# Substitutions in a nanobody against a DsbD N-terminal domain

The target is the thiol:disulfide interchange protein DsbD N-terminal domain-containing protein from Sphingobacteriales.

Target sequence: MSDVVIWGFSTNKIGDKTYEVHFTPVVQSPWHIYSQTSPEGGALPTSISFNKNPLAVIDGNPKEVGKIVSKYEDVFGVTVKYFDGKADFVQTVKVRSNVKTNISGSIEFMICNDEECLPPQTVSFNIPLQ

Starting nanobody, numbered sequentially: QVQLQESGGGLVQPGGSLRLSCAASGRTDGVYGMSWFRQAPGKEREFVATAYWDSPRTFYADSVQGRFTVSRDNAKNTVYLQMNSLKPEDTAVYYCAIFRSPIGSKGPAYWGQGTQVTVSS

The predicted pose of the binder on its target:
């Protein structure tokens, strides 16, 4: 597959034992990537899964930052939600102690344009919490 | 060109089960998976379920969630729809379809001819 999407990963500490983890896809025009809350039926919504880590608590679901586009898809009878260009999926993580640890897992997603979709893709991540 | 053939339909009592198959033949490049649709008499064709080639995720219409299971056998280019706890409302012609993109009116590239499912006491 071509490099239609490039994922960035970063963290920042936002409080005592509390981090924001950023998952930032950059998607080549005219392709788009789907919101985690995009309705089922066609293109896969983005799904971020975390491996268990006894030192870290995944606090809630990732927030979405970016310009969302809504489009009605006649065949499936749903309104899909996606991002063009860039998005930021932000996960709050709380660590149980002051020892250094990491967050790992995978992201499953689809990218489509008006003509075609690439097959579902999965990228792995392993992000240190500093 | 792709040809799709559904099979496994029939008459079943409420609460019963059926397993539908959709076999694909021909070239399937550029497709992400296969979907099931159904059309009851006098109604529009509606989405039922989707299975993907490269993902274990599946999606279901609300009306069948928890009762139907879609699965695939990539070696046979075949997708299955296991239908449990069938209701009279599930009576329809069931179609499988392949899409190149789910976006817009460019819709499915190929449809099967359908298989009848009738749920009646």
């Amino acid at each position: 597959m071509s490099d239609v999407v490039i994922w960035g990963f970063s963290t920042n500490k936002i409080g005592d034992k509390t981090y924001e983890v950023h998952f930032t896809p950059v998607v080549q025009s005219p392709w788009h990537i789907y919101s985690q809350t995009s309705p089922e039926g066609g293109a896969l919504p983005t799904s971020i899964s975390f491996n268990k880590n006894p030192l870290a608590v995944i606090d809630g679901n990732p927030k979405e930052v970016g310009k969302i586009v809504s489009k009605y898809e006649d065949v499936f009878g749903v309104t899909v939600k996606y991002f063009d260009g860039k998005a930021d999926f932000v996960q709050t993580v709380k660590v149980r102690s002051n020892v250094k640890t990491n967050i790992s897992g995978s992201i499953e997603f689809m990218i489509c344009n008006d003509e075609e979709c690439l097959p579902p893709q999965t990228v792995s991540f392993n992000i240190p919490l500093q | 060109q792709v040809q799709l053939q559904e099979s496994g339909g029939g008459l079943v009592q409420p609460g019963g089960s059926l397993r539908l198959s959709c076999a694909a033949s021909g070239r399937t490049d550029g497709v992400y998976g296969m979907s099931w649709f159904r059309q009851a008499p006098g109604k529009e064709r509606e989405f039922v379920a989707t299975a993907y080639w490269d993902s274990p995720r599946t999606f279901y219409a609300d009306s069948v969630q928890g009762r139907f299971t879609v699965s695939r056998d990539n070696a046979k280019n075949t997708v299955y729809l296991q239908m449990n706890s069938l209701k009279p409302e599930d009576t329809a012609v069931y179609y499988c379809a392949i899409f190149r993109s789910p976006i817009g009116s460019k819709g499915p590239a190929y449809w099967g001819q359908g298989t009848q499912v009738t749920v009646s006491s």

All structures and changes in binding here come from computation, not experiment.

## Step 1: Lys106Arg

Q: In the starting design, the initial reference, CDR3 Lys106 forms a salt bridge with target Glu115. Is Lys106Arg predicted to weaken or strengthen association?

A: Neither, so the reference stays. Arginine keeps the positive charge and the bridge.

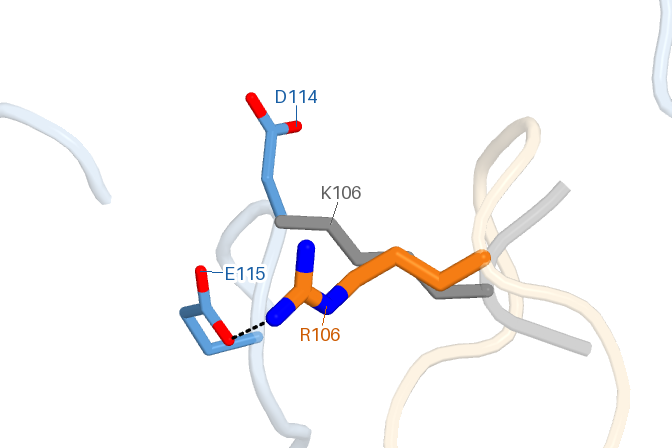
Lys106Arg beside target Asp114 and Glu115, with the old side chain gray, the new orange and target residues blue. Here and below, any dashes link polar atoms that lie close in one sampled model; a bond that most other predictions lack is treated as absent in the text.

## Step 2: Tyr52Gln + Arg57Leu

Q: In CDR2, Tyr52 hydrogen-bonds to the target's Gly42 backbone and contacts Leu44, Met110 and Pro120. Arg57 forms a salt bridge with target Glu108. Is this variant's prediction better, worse or a tie?

A: A tie, and it is not kept. The binder shifts, with Gln52 bonding to the target's Gly41 backbone and Leu57 meeting Glu40, which may offset the losses.

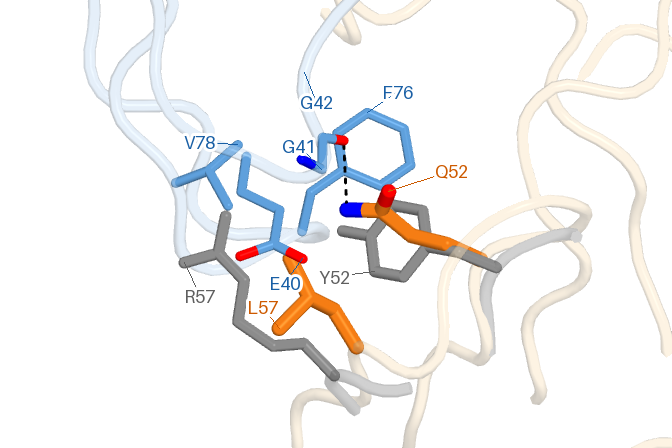
Tyr52Gln + Arg57Leu near target Glu40, Gly41 and Gly42, with the old binder overlaid on the new pose.

## Step 3: Tyr52Leu + Phe99Lys

Q: Binder Tyr52 covers target Leu44 and Met110, while CDR3 Phe99 rests against target Val75 and Phe76. What happens to predicted binding?

A: It likely goes down. No reliable placement emerges. Losing the tyrosine or putting a charge against nonpolar residues could each be responsible.

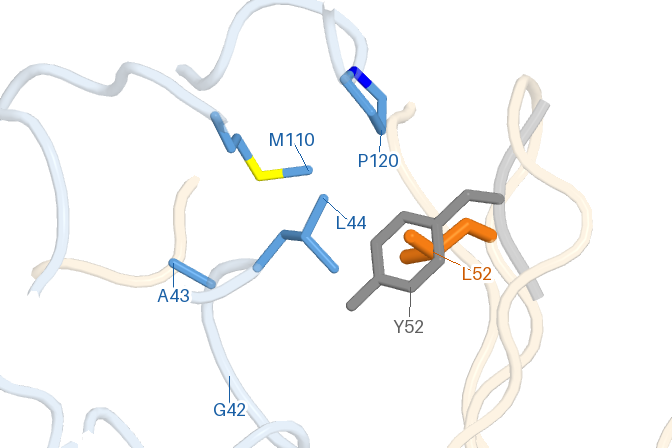
Tyr52Leu near target Gly42, Leu44, Met110 and Pro120.

## Step 4: Tyr52Met + Pro102Tyr

Q: Binder Tyr52 bonds to target Gly42, and CDR3 Pro102 touches target Gly42, Ala43, Phe76 and Cys117. Does this pair weaken the modelled interaction?

A: Yes, greatly, leaving the pose uncertain. Methionine lacks the hydroxyl, and tyrosine may be too bulky for the proline's place.

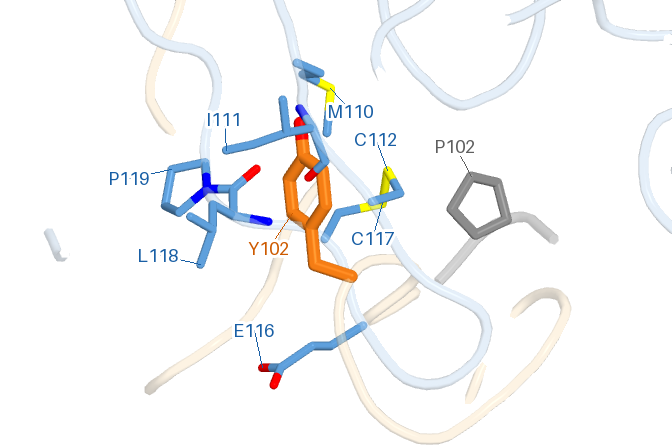
Pro102Tyr near target Met110, Cys112 and Cys117, with the variant overlaid on the earlier pose.

## Step 5: Asp54Ser + Ser101Gly

Q: CDR2 Asp54 touches target Pro119. CDR3 Ser101 bonds to the target's Asn113 backbone and touches Glu116. Should we expect weaker or stronger association?

A: Neither, so the reference stays. Both new residues only graze the target, suggesting that the old contacts are dispensable here.

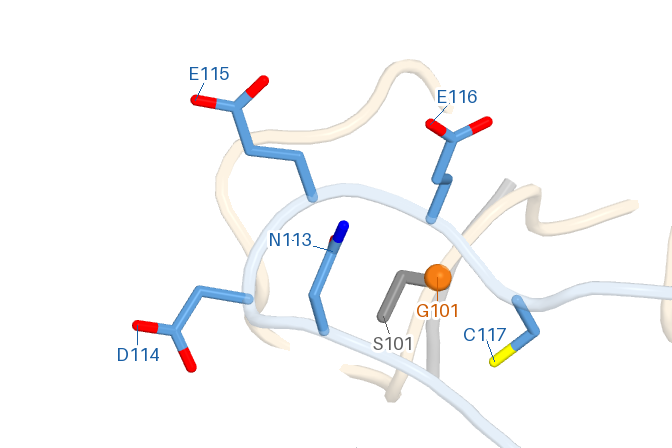
Ser101Gly beside target Asn113 through Cys117.

## Step 6: Ser101Asn + Lys106Arg

Q: Binder Ser101 and Lys106 contact target Asn113 and Glu115, respectively. Which tag fits the prediction: better, worse or tie?

A: Worse, with no dependable pose. Lys106Arg alone was neutral, so suspicion falls on Asn101, perhaps too large where serine and glycine fit.

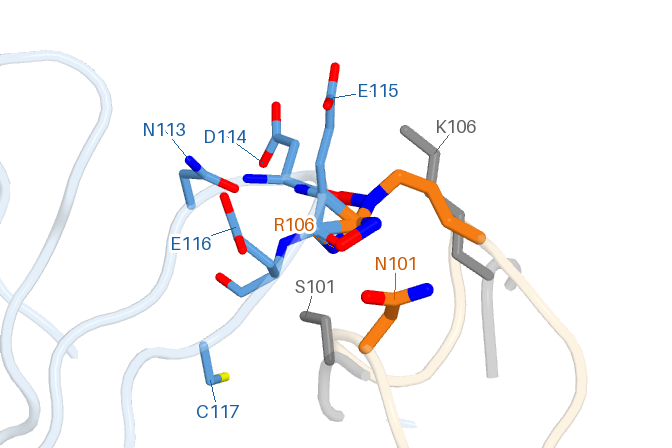
Ser101Asn + Lys106Arg beside target Asn113 through Cys117.

## Step 7: Tyr32Trp + Lys106Arg

Q: CDR1 Tyr32 lies against target Gly42, Met110 and Cys117, and binder Lys106 pairs with target Glu115. What happens to computed binding?

A: It likely goes up, and this becomes the reference. Trp32 keeps those contacts and reaches target Pro119, while Arg106 keeps the bridge. Since Lys106Arg alone tied, the larger ring probably supplies the gain by covering more nonpolar surface.

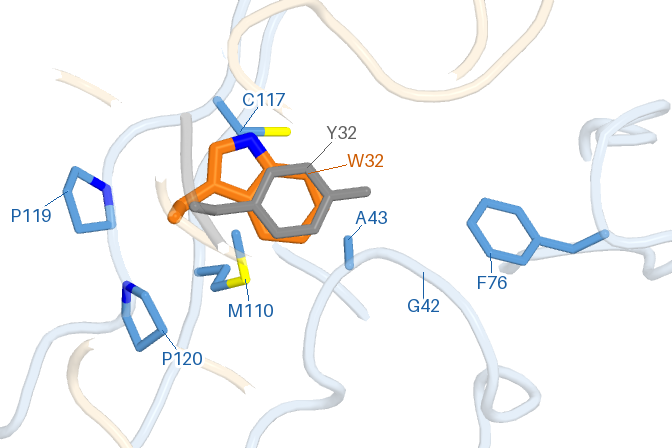
Tyr32Trp among target Gly42, Met110, Cys117 and Pro119.

## Step 8: Phe59Ser + Ile103Asn

Q: CDR2 Phe59 contacts target Glu40, Leu44 and Pro45, and CDR3 Ile103 contacts target Ala43 and Glu73. Does this pair weaken the predicted interaction?

A: No, it tightens greatly, giving a new reference. Ser59 sits against target Glu40 and Gly41, and Asn103 only brushes Glu116. Binder Ser105 gains a backbone hydrogen bond with target Glu115, and binder Arg106 now pairs with target Glu73 and lies along Cys112 to Cys117. Shedding bulk may let the loops settle, but neither substitution can be credited alone.

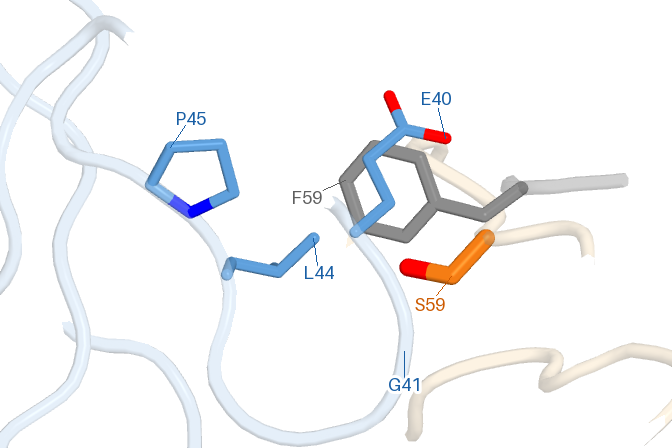
Phe59Ser near target Glu40, Gly41, Leu44 and Pro45.

## Step 9: Asp54Asn + Arg106His

Q: Binder Asp54 now skims target Glu108 and Pro120, while Arg106 grips target Glu73 and the Cys112 to Cys117 loop. Is association predicted to weaken or strengthen?

A: Neither, so the reference stays. Asn54 remains peripheral, and His106 touches only target Asp114 and Glu115. Binder Arg100 gains a backbone bond with target Cys117, possibly compensating for the lost bridge.

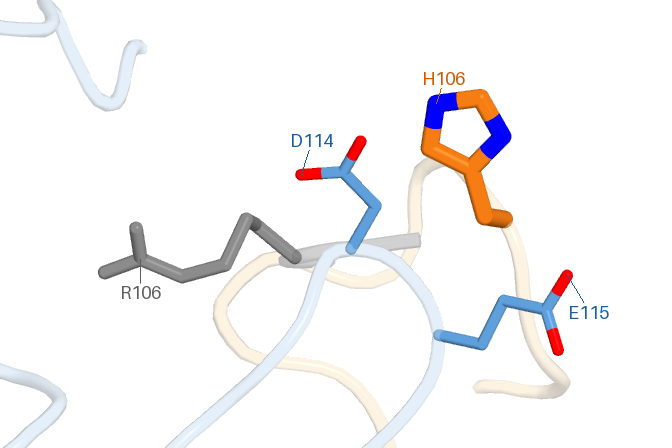
Arg106His near target Asp114 and Glu115, with the old binder overlaid on the new pose.

## Step 10: Ser59Phe + Ser101Pro

Q: Binder Ser59 adjoins target Glu40 and Gly41, and Ser101 now hydrogen-bonds to target Glu116 and the Cys117 backbone. Is the prediction better, worse or a tie?

A: Far worse. Phe59 touches only target Glu40, and Pro101 loses the hydrogen bonds. Bulk at 59 and proline's rigid backbone may both contribute.

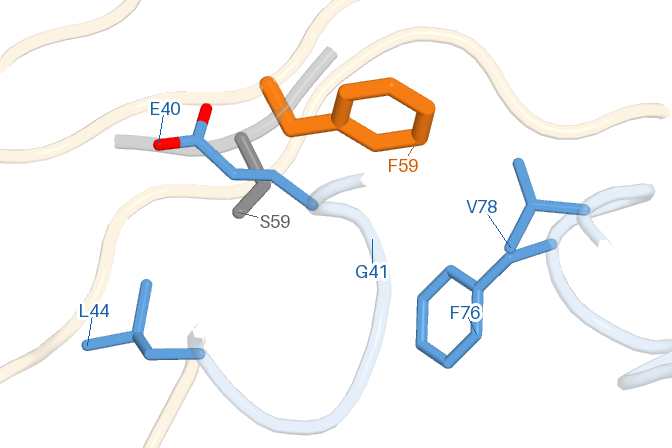
Ser59Phe near target Glu40, Gly41 and Leu44.

## Step 11: Ser59Leu + Arg106His

Q: Binder Ser59 meets target Glu40 and Gly41, and Arg106 pairs with target Glu73. What happens to modelled binding?

A: It likely drops, although Leu59 adds contact with target Leu44 and His106 hydrogen-bonds to Glu73. Histidine was tolerated in step 9, so leucine's size is the likelier problem.

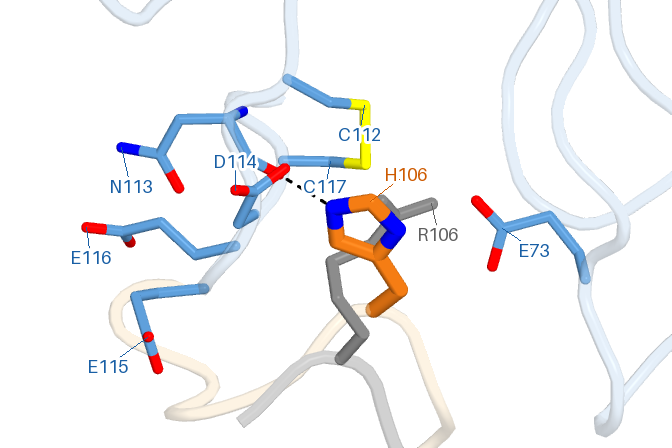
Arg106His beside target Glu73 and Cys112 through Cys117.

## Step 12: Ser59Thr + Ser105His

Q: Binder Ser59 touches target Glu40 and Gly41, and CDR3 Ser105 shares a backbone bond with target Glu115. Does this pair weaken the computed interaction?

A: Yes. Thr59 loses target Gly41, and His105 loses the bond. Either position may prefer the smaller serine.

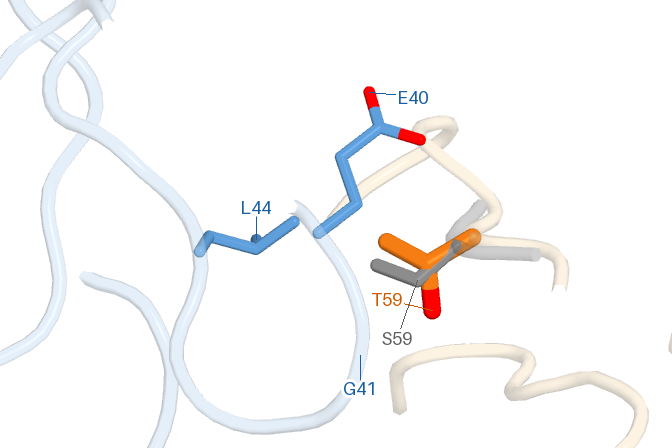
Ser59Thr near target Glu40, Gly41 and Leu44.

## Step 13: Tyr52Arg + Arg106Leu

Q: Binder Tyr52 contacts target Gly42, Leu44, Met110 and Pro120, while Arg106 pairs with target Glu73. Is predicted association weaker or stronger?

A: Much weaker. The binder sits differently, with Arg52 against target Phe76 and Leu106 scarcely reaching Asp114. A charge probably suits the tyrosine's nonpolar patch poorly, as leucine does the acidic loop.

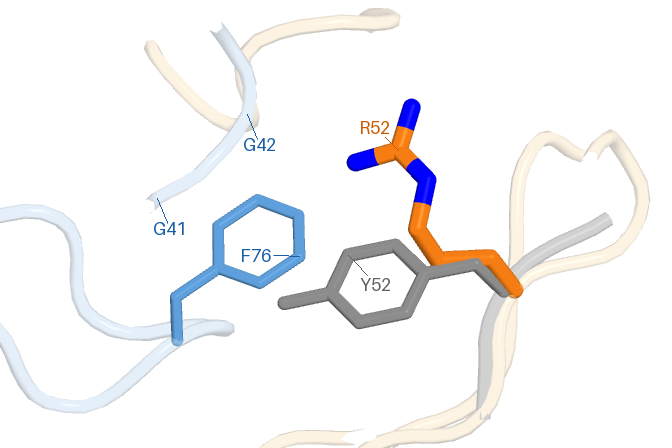
Tyr52Arg near target Gly41, Gly42 and Phe76, with the old binder overlaid on the new pose.

## Step 14: Tyr52Phe

Q: Binder Tyr52 bonds to the target's Gly42 backbone, with its ring against Leu44, Met110 and Pro120. Is the prediction for Tyr52Phe better, worse or a tie?

A: Worse. The ring contacts survive, but the link to target Gly42 disappears. Only the hydroxyl is removed, so its hydrogen bond probably matters in this pose.

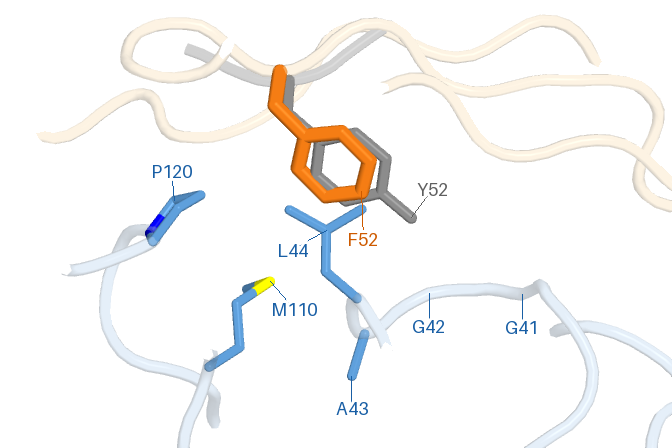
Tyr52Phe among target Gly42, Leu44, Met110 and Pro120.

## Step 15: Tyr52Phe + Phe99Leu

Q: Binder Tyr52 bonds to target Gly42, and Phe99 covers target Val75 and Phe76. What happens to expected binding?

A: It likely falls. The hydrogen bond goes again, and Leu99 keeps only target Phe76. Tyr52Phe is unfavorable by itself, so leucine's share is unclear.

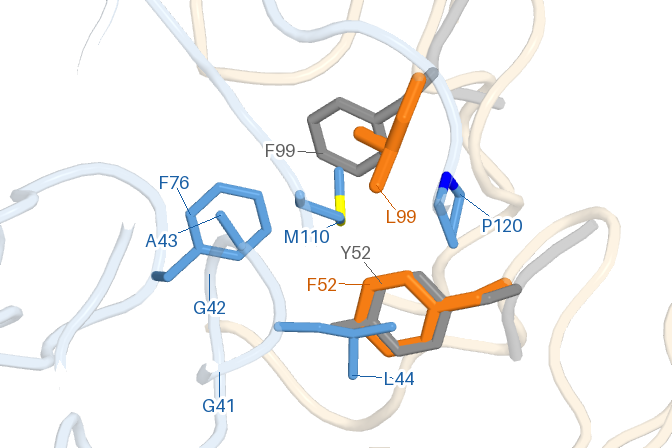
Tyr52Phe + Phe99Leu near target Gly42, Leu44, Phe76 and Met110.

## Step 16: Trp53Arg

Q: CDR2 Trp53 makes only glancing contact with target Pro120. Does Trp53Arg weaken the predicted interaction?

A: No, it tightens, and this becomes the reference. Arg53 lies against target Pro119. A positive charge may also suit this acidic surface, though it forms no salt bridge.

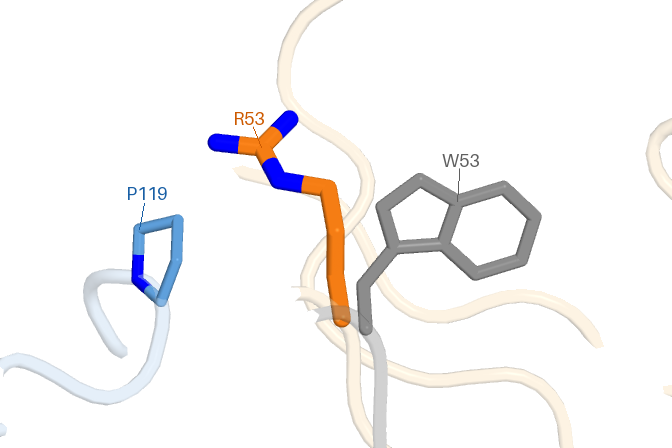
Trp53Arg beside target Pro119.

## Step 17: Tyr52Glu + Arg57Tyr

Q: Binder Tyr52 bonds to target Gly42. Arg57 pairs with target Glu108 and bonds to the Pro45 and Glu108 backbones. Is association expected to weaken or strengthen?

A: It weakens sharply, with no trustworthy placement. The pair puts negative charge on a nonpolar patch and removes the partner of target Glu108, and either could be costly.

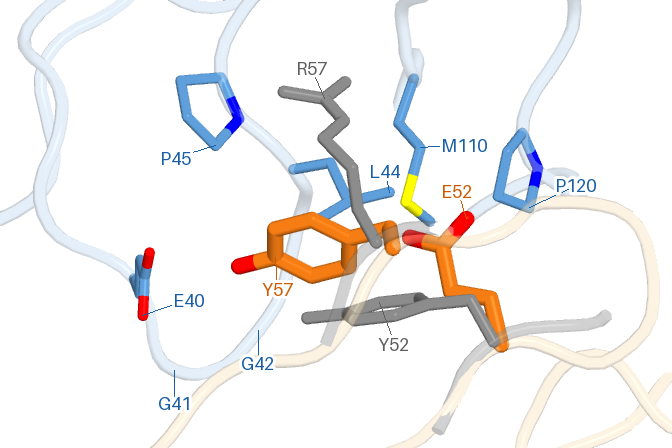
Tyr52Glu + Arg57Tyr near target Gly42, Leu44, Pro45 and Met110, with the variant overlaid on the earlier pose.

## Step 18: Val31Tyr + Trp32Tyr

Q: In CDR1, Val31 has no lasting target contact, while Trp32 covers target Met110, Cys117 and Pro119. Is the prediction better, worse or a tie?

A: Worse. Tyr31 makes no lasting contact either, Tyr32 misses target Pro119, and binder Ser101 loses its hydrogen bonds. This fits the preference for tryptophan in step 7, though an effect of Tyr31 cannot be excluded.

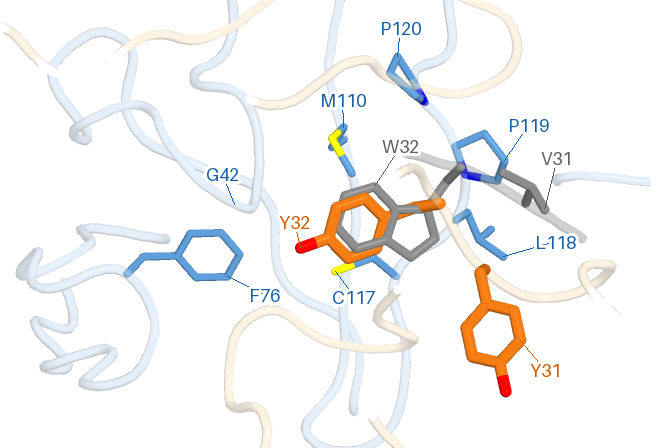
Val31Tyr + Trp32Tyr near target Met110, Cys117 and Pro119.

## The resulting design

The best design is the step 16 reference, carrying Tyr32Trp + Trp53Arg + Phe59Ser + Ile103Asn + Lys106Arg. It is predicted to bind far better than the start, with a confidently modelled interface.

Final sequence: QVQLQESGGGLVQPGGSLRLSCAASGRTDGVWGMSWFRQAPGKEREFVATAYRDSPRTSYADSVQGRFTVSRDNAKNTVYLQMNSLKPEDTAVYYCAIFRSPNGSRGPAYWGQGTQVTVSS

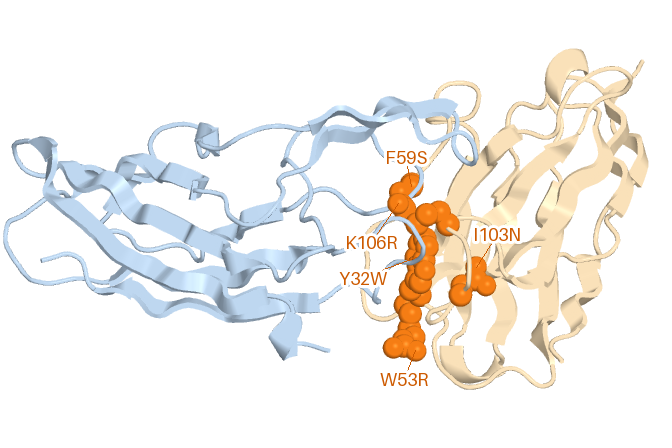
The final complex, with the target pale blue, the binder pale orange and substituted side chains as orange spheres.

## What this target wants

The predictions favor aromatic cover for the target's nonpolar patches: binder Trp32 over target Met110, Cys117 and Pro119, and binder Tyr52 over target Leu44, Met110 and Pro120, with its hydroxyl bonded to Gly42. Binder Phe37, Phe47 and Phe99 cover target Val75 and Phe76, though none is tested alone.

Around these, the favored design places arginine at binder position 53 against target Pro119, at 57 against Glu108 and at 106 against Glu73. The last two are not indispensable, since each is replaced in a variant that ties. Small residues appear best at binder positions 59, 101 and 105, with Asn103 accompanying Ser59 in the largest gain.

The predictions argue against removing the Tyr52 hydroxyl. With less certainty, because these substitutions come in pairs, they also disfavor charge at binder positions 52 or 99, larger residues at 59, 102 or 105, asparagine or proline at 101, and leucine at 106.